Biochemist: The target is a HEAT repeat domain-containing protein from a marine sediment metagenome. HEAT repeats are helix pairs that stack into an elongated scaffold. The binder is an antibody Fv, with a heavy chain (HC) and a light chain (LC), each numbered sequentially.

Target sequence: MAENKDVEGLIGVLIHNKNKHIVKRAIFALGEIKDKKAVEPLIEVGLKSGLITIRSAAIRALGDIGSNEAVKPLTMLMNDEKEKLNVREEISEVLGKIASEEVVTSLIAALG

Starting design, HC then LC: VH: EVQLQQSGAELVKAGASVKLSCPASGLTFNRYSYHWVKQRPEQGLEWIGRIHVADGDTKFDPKFQGKATITADTSSNTAYLQLSSLTSEDTAVYYCARSRGYIFDYWGQGTTLTVSS VL: DIQMTQSSSSFSVSLGDRVTITCKATEDIDDILAWYQQKPGSAPRLLISGASNLETGVPSRFSGSGSGKDYTLSITSLQTEDVATYYCQQDYTDTVTFGGGTKLEIK

Structure prediction before any mutation:
Amino acid sequence: MAENKDVEGLIGVLIHNKNKHIVKRAIFALGEIKDKKAVEPLIEVGLKSGLITIRSAAIRALGDIGSNEAVKPLTMLMNDEKEKLNVREEISEVLGKIASEEVVTSLIAALG
Amino acid sequence: EVQLQQSGAELVKAGASVKLSCPASGLTFNRYSYHWVKQRPEQGLEWIGRIHVADGDTKFDPKFQGKATITADTSSNTAYLQLSSLTSEDTAVYYCARSRGYIFDYWGQGTTLTVSS
Amino acid sequence: DIQMTQSSSSFSVSLGDRVTITCKATEDIDDILAWYQQKPGSAPRLLISGASNLETGVPSRFSGSGSGKDYTLSITSLQTEDVATYYCQQDYTDTVTFGGGTKLEIK
Repeated sequence: MAENKDVEGLIGVLIHNKNKHIVKRAIFALGEIKDKKAVEPLIEVGLKSGLITIRSAAIRALGDIGSNEAVKPLTMLMNDEKEKLNVREEISEVLGKIASEEVVTSLIAALG
Repeated sequence: EVQLQQSGAELVKAGASVKLSCPASGLTFNRYSYHWVKQRPEQGLEWIGRIHVADGDTKFDPKFQGKATITADTSSNTAYLQLSSLTSEDTAVYYCARSRGYIFDYWGQGTTLTVSS
Repeated sequence: DIQMTQSSSSFSVSLGDRVTITCKATEDIDDILAWYQQKPGSAPRLLISGASNLETGVPSRFSGSGSGKDYTLSITSLQTEDVATYYCQQDYTDTVTFGGGTKLEIK
């Protein structure tokens, strides 16, 4: 489940599968693998899902991957007054996680 | 703005074939699925079929197998519907739509096809 | 294949009414159900996914409910812009079907 072909297969599940429980498991696995290939589909499909459980899973997976590409879409969703409060609170926590990891990465690069 | 800007109206003779286009702009095309939906005048929506762009896999409602072909071109980010052996029953508006799972989140404006005898 | 039945093809309605549109599936579809609004001359617009999840930009007077085989779209305090045809849709078996549509008409 952690190989490159497994990543593309999991992305396919996220985009095409109709079973919310299977989709949620795929999102969780994508967050565990941390392959940046999953960032765009997590944003376009996961964050835009009509199902709160899928949106929440996508937010967490994006936080686990830690890509700065997620910052703008997450910020837009956090500021959407029609989004559920608990989802917006999750986004705030995830944005903090991404910001903290960016600082650490920048310090490592500067010392290298 | 419309991200699925379908081709313009078509007038075609019975017995001929037609190919309708659905270029996607501002949308990620590869990896996604594109559907075609038929609507005859004053009638409901009929699903024709879909294509998974990444691997070219297609699926059709049985009523349209042999009538419809769906293709996609990743170089132009365009989905296509080809209809063969046209009859007056094929006169309709044809919509393309992108899906997320089971829902159609982006729809084209529709292409009106008129089949003349 | 799973068939979707909307029992009423049209309703005569007045502004301010509460309107309820029903949709019945031939099999349990596990809330894999969407509702669309279509105005004349326009493409359908997604309103509700997952049977009850209101999509972004859809007014709060719209709501969805139901489970299993039986689903409902409700509009409270009907507005002029809500006059349209409404379709339910499933894709549980990877073969999409729509309900026949329910048209709202002003008295």

How does the starting design sit?

Structural biologist: First, a caution: both the structures and the binding outcomes here are computed, and nothing has been measured. In the model, the HC covers helical target residues. HC Arg31 forms a salt bridge with target Glu8 and packs against Ile11 and Ile15, while HC Tyr32, Arg98 and Arg100 gather around target Glu44, Val45 and Lys48. The LC sits over target Lys18 and Gly50, with LC Asp91 and Asp94 both paired to that lysine.

Biochemist: Start with HC Arg31→Glu. The arginine has its salt bridge to target Glu8, its packing on Ile11 and Ile15, and a backbone hydrogen bond to His16. Is predicted binding worse or better with the edit?

Structural biologist: Much worse, so the starting design remains the running best. The model settles on no reliable pose, so there are no new contacts to read. A likely reason is charge: the edit puts a negative side chain beside target Glu8.

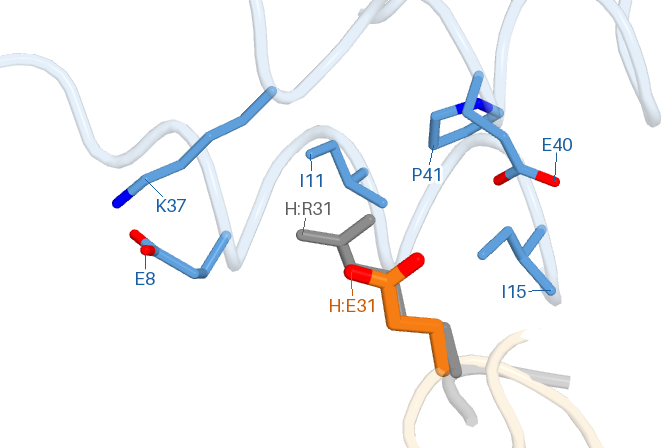
HC Arg31→Glu, with the old side chain in gray, the new one in orange and target residues, including Glu8, Ile11, Ile15 and Glu40, in blue. Throughout, dashed lines are the polar contacts of just the one model drawn; the text follows the consensus of the predictions, so the two can differ.

Biochemist: Next, HC His52→Glu. The histidine packs against target His16. Would the edit be worth keeping for binding?

Structural biologist: No, binding is predicted to decline, and the edit is dropped. Glu52 holds no lasting contact with the target. Perhaps a charged carboxylate is simply a poor packing partner here.

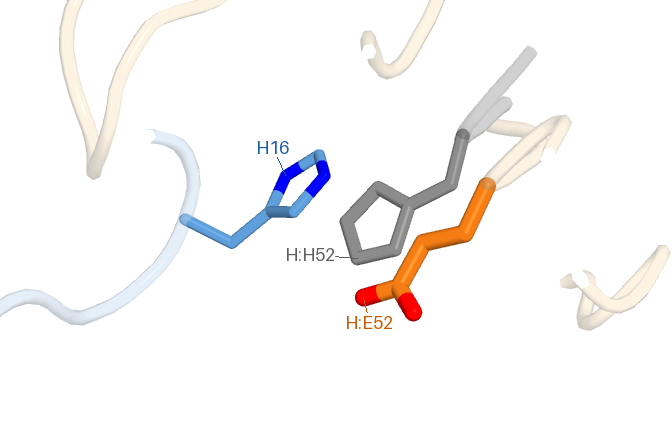
HC His52→Glu beside target His16.

Biochemist: On the light chain, LC Asn53→Thr. The asparagine packs on target Gly50. Is the edit likely to be harmful?

Structural biologist: No, it is likely beneficial: predicted binding improves, and Thr53 joins the running best. Its side chain still packs on target Gly50, and now also hydrogen-bonds to that residue's backbone and to target Arg55. Threonine's small size and hydroxyl plausibly suit this spot.

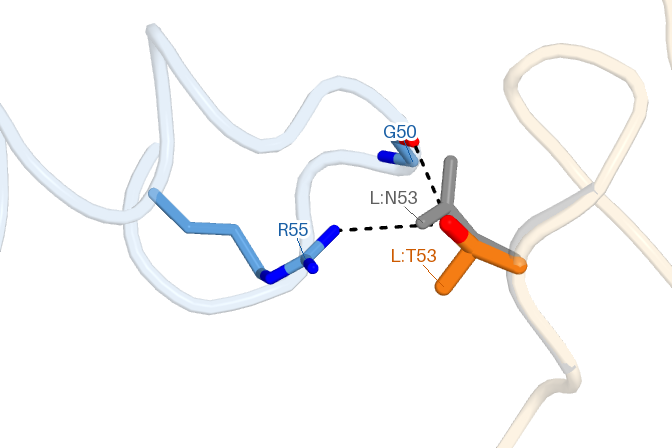
LC Asn53→Thr near target Gly50 and Arg55, with the old binder laid onto the new pose.

Biochemist: Now a pair, LC Leu54→Gly/Asp91→Gly. Leu54 packs on target Lys82, and Asp91 forms a salt bridge with target Lys18. Good or bad for binding?

Structural biologist: Bad, and by a large predicted margin, so both residues stay as they were. No trustworthy pose emerges. Glycine has no side chain to replace either contact, which may be the trouble, but the round can't say which loss matters more.

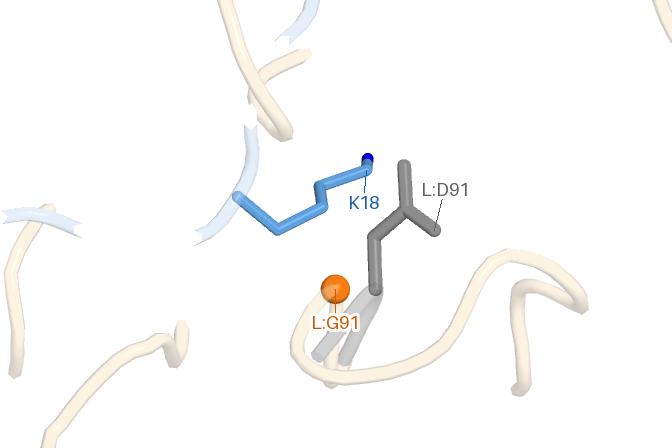
LC Asp91→Gly beside target Lys18.

Biochemist: Another pair, HC His52→Ile/Tyr102→Phe. His52 packs on target His16, while Tyr102 only grazes Lys18, Gly50 and Leu51. Worse or better?

Structural biologist: Far better, as predicted, and both edits enter the running best. Ile52 still packs on target His16. Phe102 now packs on Lys18, Leu51 and Ile54. Elsewhere, HC Gly101 swaps a backbone hydrogen bond with target Ile15 for one to Lys18, and LC Asp94 trades its salt bridge with Lys18 for packing. Losing the tyrosine hydroxyl may suit the greasy surface, though the two edits share the credit.

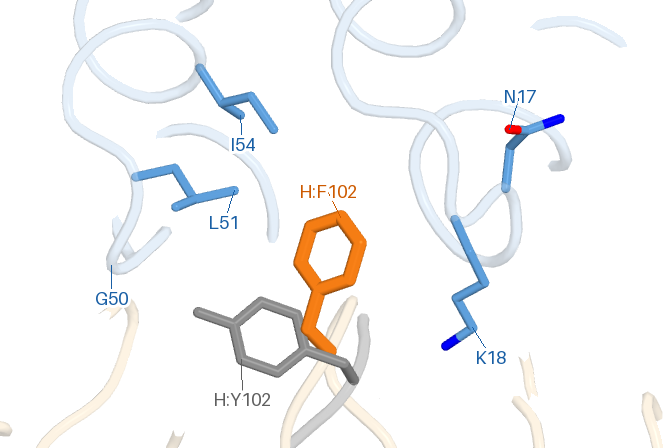
HC Tyr102→Phe near target Lys18, Leu51 and Ile54.

Biochemist: Then LC Tyr92→Lys. The tyrosine makes only slight contact with target Lys18. Would it be worth adopting?

Structural biologist: Not especially; predicted binding barely changes, and the running best keeps Tyr92. Lys92 touches target Lys18 just as lightly. HC Phe102 loses its packing on target Lys18 and Ile54, yet HC Gly101 regains its backbone hydrogen bond with Ile15. With so little contact at position 92, a small effect is unsurprising.

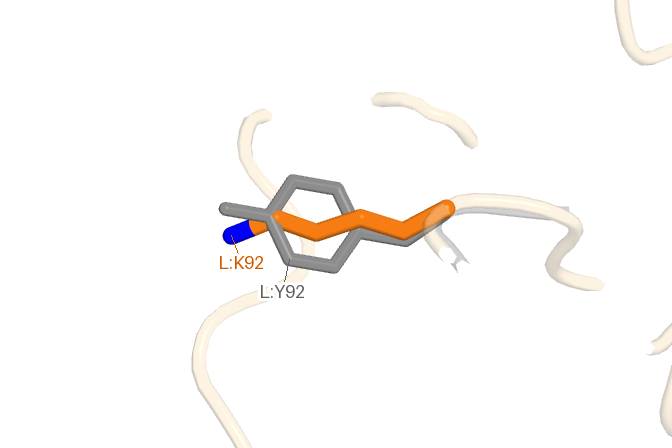
LC Tyr92→Lys, with no target residue close enough to be drawn.

Biochemist: Consider HC Gly101→Ile. The glycine offers a backbone hydrogen bond to target Lys18. Is a larger residue likely to be harmful?

Structural biologist: Yes, likely harmful: predicted binding gets worse, and Gly101 stays. Ile101 packs on target Val23 and Val45, but the hydrogen bond to Lys18 goes, as do HC Phe102's packing on Ile54 and LC Asp94's on Lys18. The added bulk probably disturbs the neighboring fit.

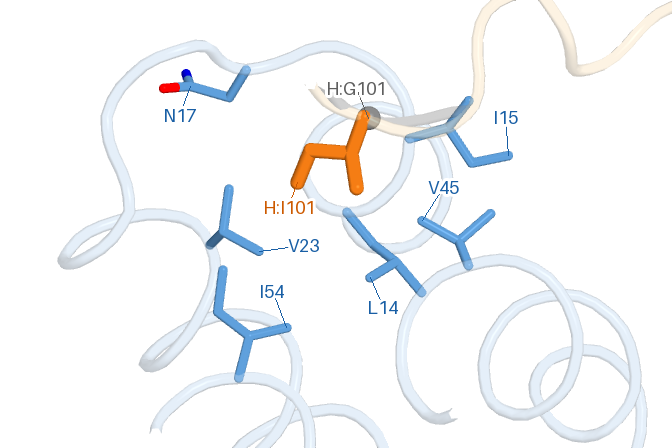
HC Gly101→Ile near target Ile15, Val23, Val45 and Ile54.

Biochemist: The same edit with a partner: HC Gly101→Ile/LC Asp91→Phe. Asp91 both packs on and forms a salt bridge with target Lys18. Good or bad?

Structural biologist: Bad, with a large predicted loss, so neither edit is kept. The pose is too uncertain to read contacts from. Since Ile101 alone costs less, Phe91 probably adds harm; it lacks the negative charge that pairs with Lys18.

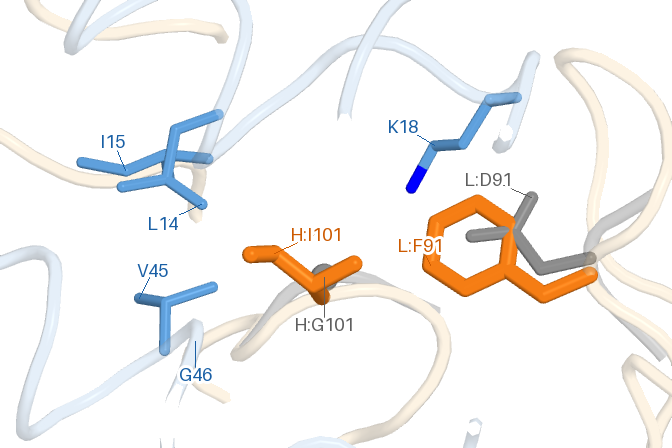
HC Gly101→Ile/LC Asp91→Phe near target Ile15, Lys18 and Val45, laid onto the earlier design's pose.

Biochemist: Back to the first heavy-chain loop, with HC Arg31→Tyr/Ile52→Gln. Arg31 now has salt bridges to both target Glu8 and Glu40, plus its packing on Ile11 and Ile15 and its backbone hydrogen bond to His16. Ile52 packs on His16. Worse or better?

Structural biologist: Far worse in the prediction, and the running best stands. Tyr31 keeps the packing and the backbone hydrogen bond and adds Pro41, but loses both salt bridges. Gln52 still packs on target His16. HC Phe102 also loses Lys18 and Ile54. Gln52's polarity may be a poor match for a packing role, but the two edits can't be separated.

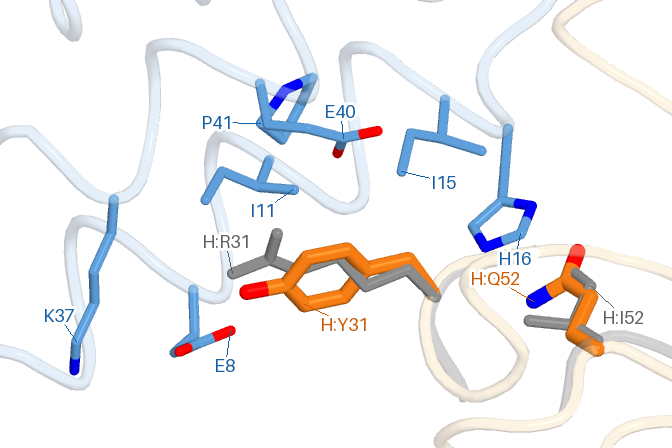
HC Arg31→Tyr/Ile52→Gln near target Glu8, Ile11, Ile15, His16 and Glu40.

Biochemist: What about HC Arg31→Leu/LC Tyr92→Lys? Arg31 has those same contacts, and Tyr92 still only brushes target Lys18. Would the pair be worth keeping?

Structural biologist: Not especially; predicted binding is about the same, so the pair isn't adopted. Leu31 keeps its packing on target Ile15 and the backbone hydrogen bond to His16, without the salt bridges. HC Arg98 also loses its salt bridge with Glu44. Leucine, being uncharged, at least avoids setting a negative charge against Glu8 and Glu40.

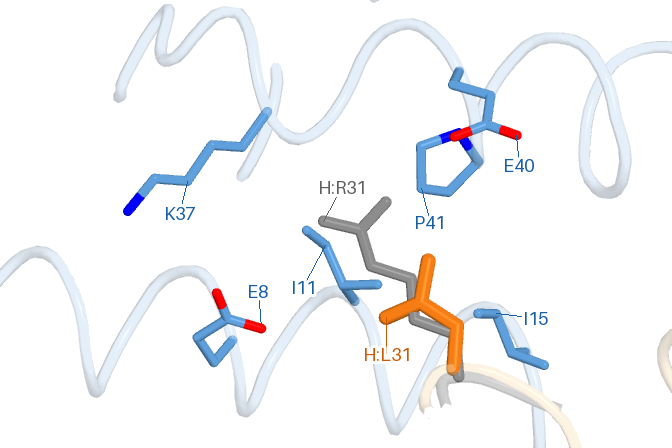
HC Arg31→Leu near target Glu8, Ile11, Ile15 and Glu40.

Biochemist: Now HC Arg98→Asn/LC Gly50→Tyr. Arg98 forms a salt bridge with target Glu44, and LC Gly50 sits lightly against target Gly50 and Leu51. Is this likely to be harmful?

Structural biologist: Yes, and strongly so by prediction; both edits are rejected. Asn98 finds no lasting partner. LC Tyr50 does pack on target Ser49 and Gly50, but HC Arg100 loses its hydrogen bond to the backbone of Lys48, and HC Tyr32 its packing on Ile15. The large ring may force the chains to shift, though the blame can't be divided here.

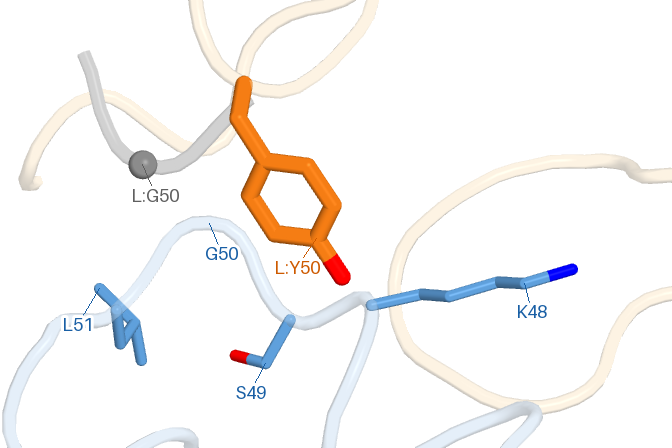
LC Gly50→Tyr near target Lys48, Ser49, Gly50 and Leu51.

Biochemist: Next, HC Ile103→Val/LC Tyr92→Lys. Ile103 has no lasting target contact, and Tyr92 has only its faint one. Good or bad for binding?

Structural biologist: Good: predicted binding improves, and both edits join the running best. Neither new residue gains a contact of its own; the one addition is HC Arg31 packing on target Pro41. Lys92 alone was neutral, so the gain seems to need Val103, alone or in combination. The contacts don't explain why.

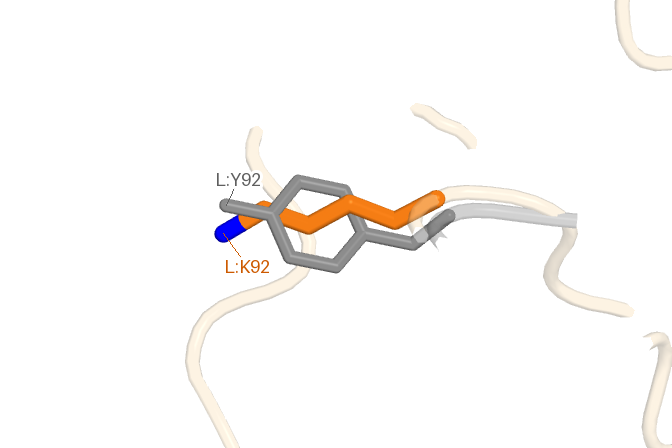
LC Tyr92→Lys, with no target residue close enough to be drawn.

Biochemist: Try HC Phe102→Tyr, which restores the starting residue. The phenylalanine packs on target Lys18, Lys20, Leu51 and Ile54. Worse or better?

Structural biologist: Worse, according to the prediction, so Phe102 stays. Tyr102 packs only on target Leu51. This isolates the position: the added hydroxyl probably sits poorly against a mostly greasy surface.

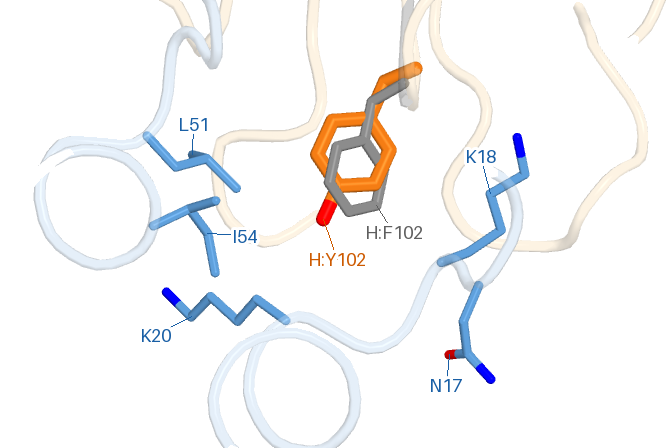
HC Phe102→Tyr near target Lys18, Lys20, Leu51 and Ile54.

Biochemist: And HC Arg100→Val? The arginine packs on target Glu44, Val45 and Lys48, and its side chain hydrogen-bonds to the backbone of Lys48. Would valine be worth keeping?

Structural biologist: No, predicted binding declines, and Arg100 is retained. Val100 holds on to Val45 alone. It is probably too short, and has no polar group to replace the hydrogen bond.

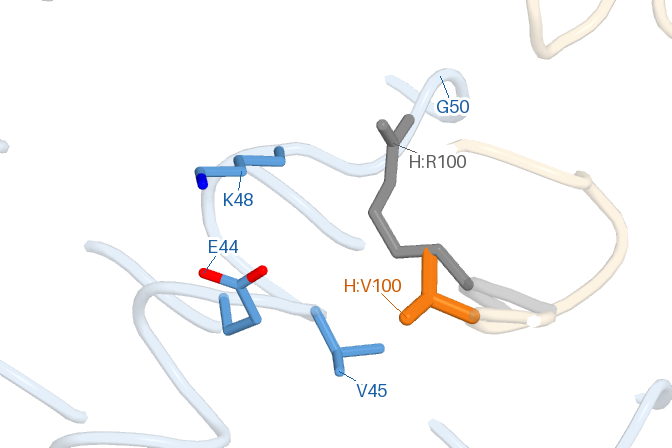
HC Arg100→Val near target Glu44, Val45 and Lys48.

Biochemist: Take LC Gly50→Leu by itself. That glycine rests lightly near target Gly50 and Leu51. Is the edit likely to be harmful?

Structural biologist: Yes, with a large predicted loss, and the glycine remains. The model gives no dependable pose. There is probably little room for a bulky side chain here, even a greasy one.

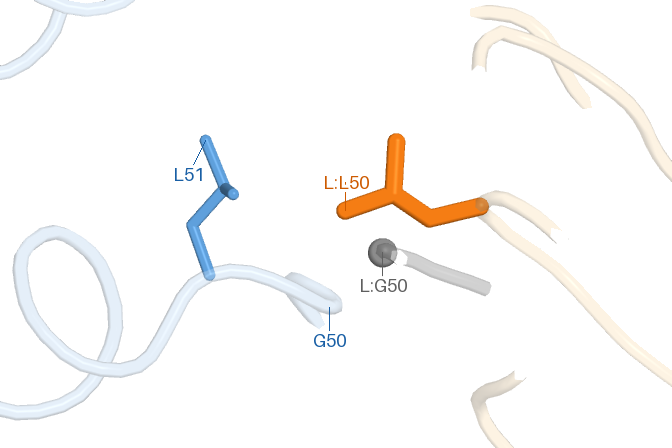
LC Gly50→Leu near target Gly50 and Leu51.

Biochemist: HC Ile52→Asn/LC Gly50→Arg, then. Ile52 packs on target His16, and LC Gly50 has the same light contacts. Good or bad?

Structural biologist: Bad, again by a wide predicted margin, so the running best is unchanged. Asn52 still packs on target His16 and LC Arg50 packs on Leu51, but HC Phe102 loses Leu51 and HC Gly101 its backbone hydrogen bond to Lys18. Arginine's bulk at LC position 50 is a likely culprit, though Asn52 may contribute.

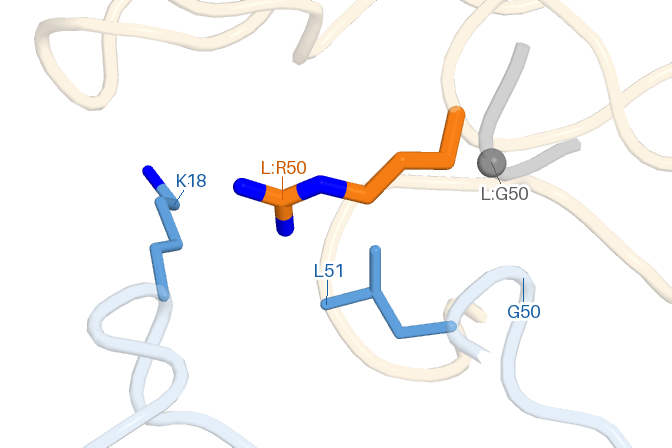
LC Gly50→Arg near target Lys18, Gly50 and Leu51.

Biochemist: And HC Ile52→Tyr/LC Gly50→Leu, with the same two starting contacts. Worse or better?

Structural biologist: Far worse, by prediction, and neither edit is adopted. No pose is reliable enough to interpret. LC Leu50 was just as damaging alone, so it may account for the result, leaving Tyr52 unjudged.

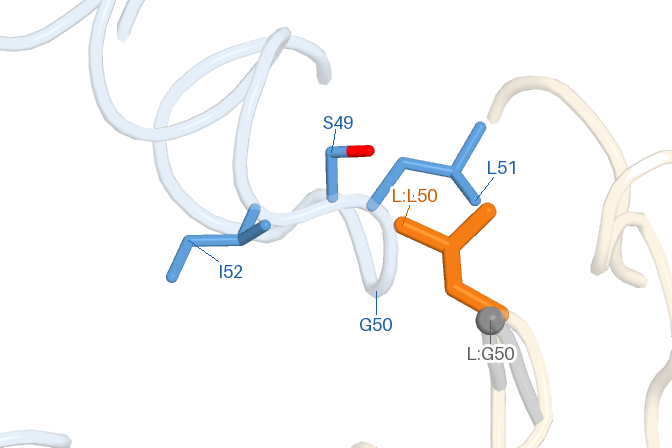
LC Gly50→Leu near target Ser49, Gly50 and Leu51, laid onto the earlier design's pose.

Biochemist: So which design comes out on top?

Structural biologist: The one carrying HC His52→Ile/Tyr102→Phe/Ile103→Val and LC Asn53→Thr/Tyr92→Lys. It is predicted to bind far better than the start.

Final design, HC then LC: VH: EVQLQQSGAELVKAGASVKLSCPASGLTFNRYSYHWVKQRPEQGLEWIGRIIVADGDTKFDPKFQGKATITADTSSNTAYLQLSSLTSEDTAVYYCARSRGFVFDYWGQGTTLTVSS VL: DIQMTQSSSSFSVSLGDRVTITCKATEDIDDILAWYQQKPGSAPRLLISGASTLETGVPSRFSGSGSGKDYTLSITSLQTEDVATYYCQQDKTDTVTFGGGTKLEIK

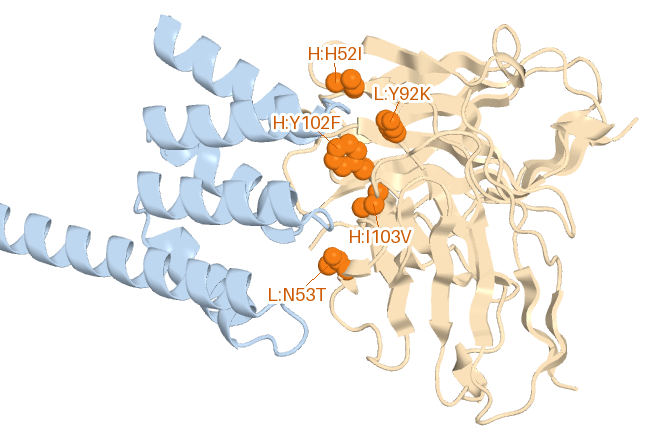
The whole final complex, with the target in pale blue, the binder in pale orange and the side chains that differ from the start as orange spheres.

Biochemist: What does this target want from a binder?

Structural biologist: The predictions favor an aromatic side chain without a hydroxyl at HC 102, against target Lys18, Leu51 and Ile54; that is the best-isolated lesson. They favor a long, hydrogen-bonding arginine at HC 100, by target Val45 and Lys48, and glycine at HC 101, where isoleucine costs binding.

At HC 31, avoid negative charge near target Glu8 and Glu40. Arginine suits those acids, yet leucine, tested alongside LC Lys92, scarcely changes the prediction, so the salt bridges don't look essential. At HC 52, isoleucine against target His16 belongs to the best design and glutamate fares poorly; the other replacements were tested only in pairs. HC Arg98 pairs with target Glu44, but its own value remains unproven.

On the light chain, a small hydroxyl residue at 53 suits target Gly50 and Arg55. Keep glycine at 50: leucine alone is very damaging, and tyrosine and arginine fail in pairs. An acid at 91 suits target Lys18, though its removal was never tested alone. Position 92 tolerates change, and valine at HC 103 seems helpful for reasons the contacts don't reveal.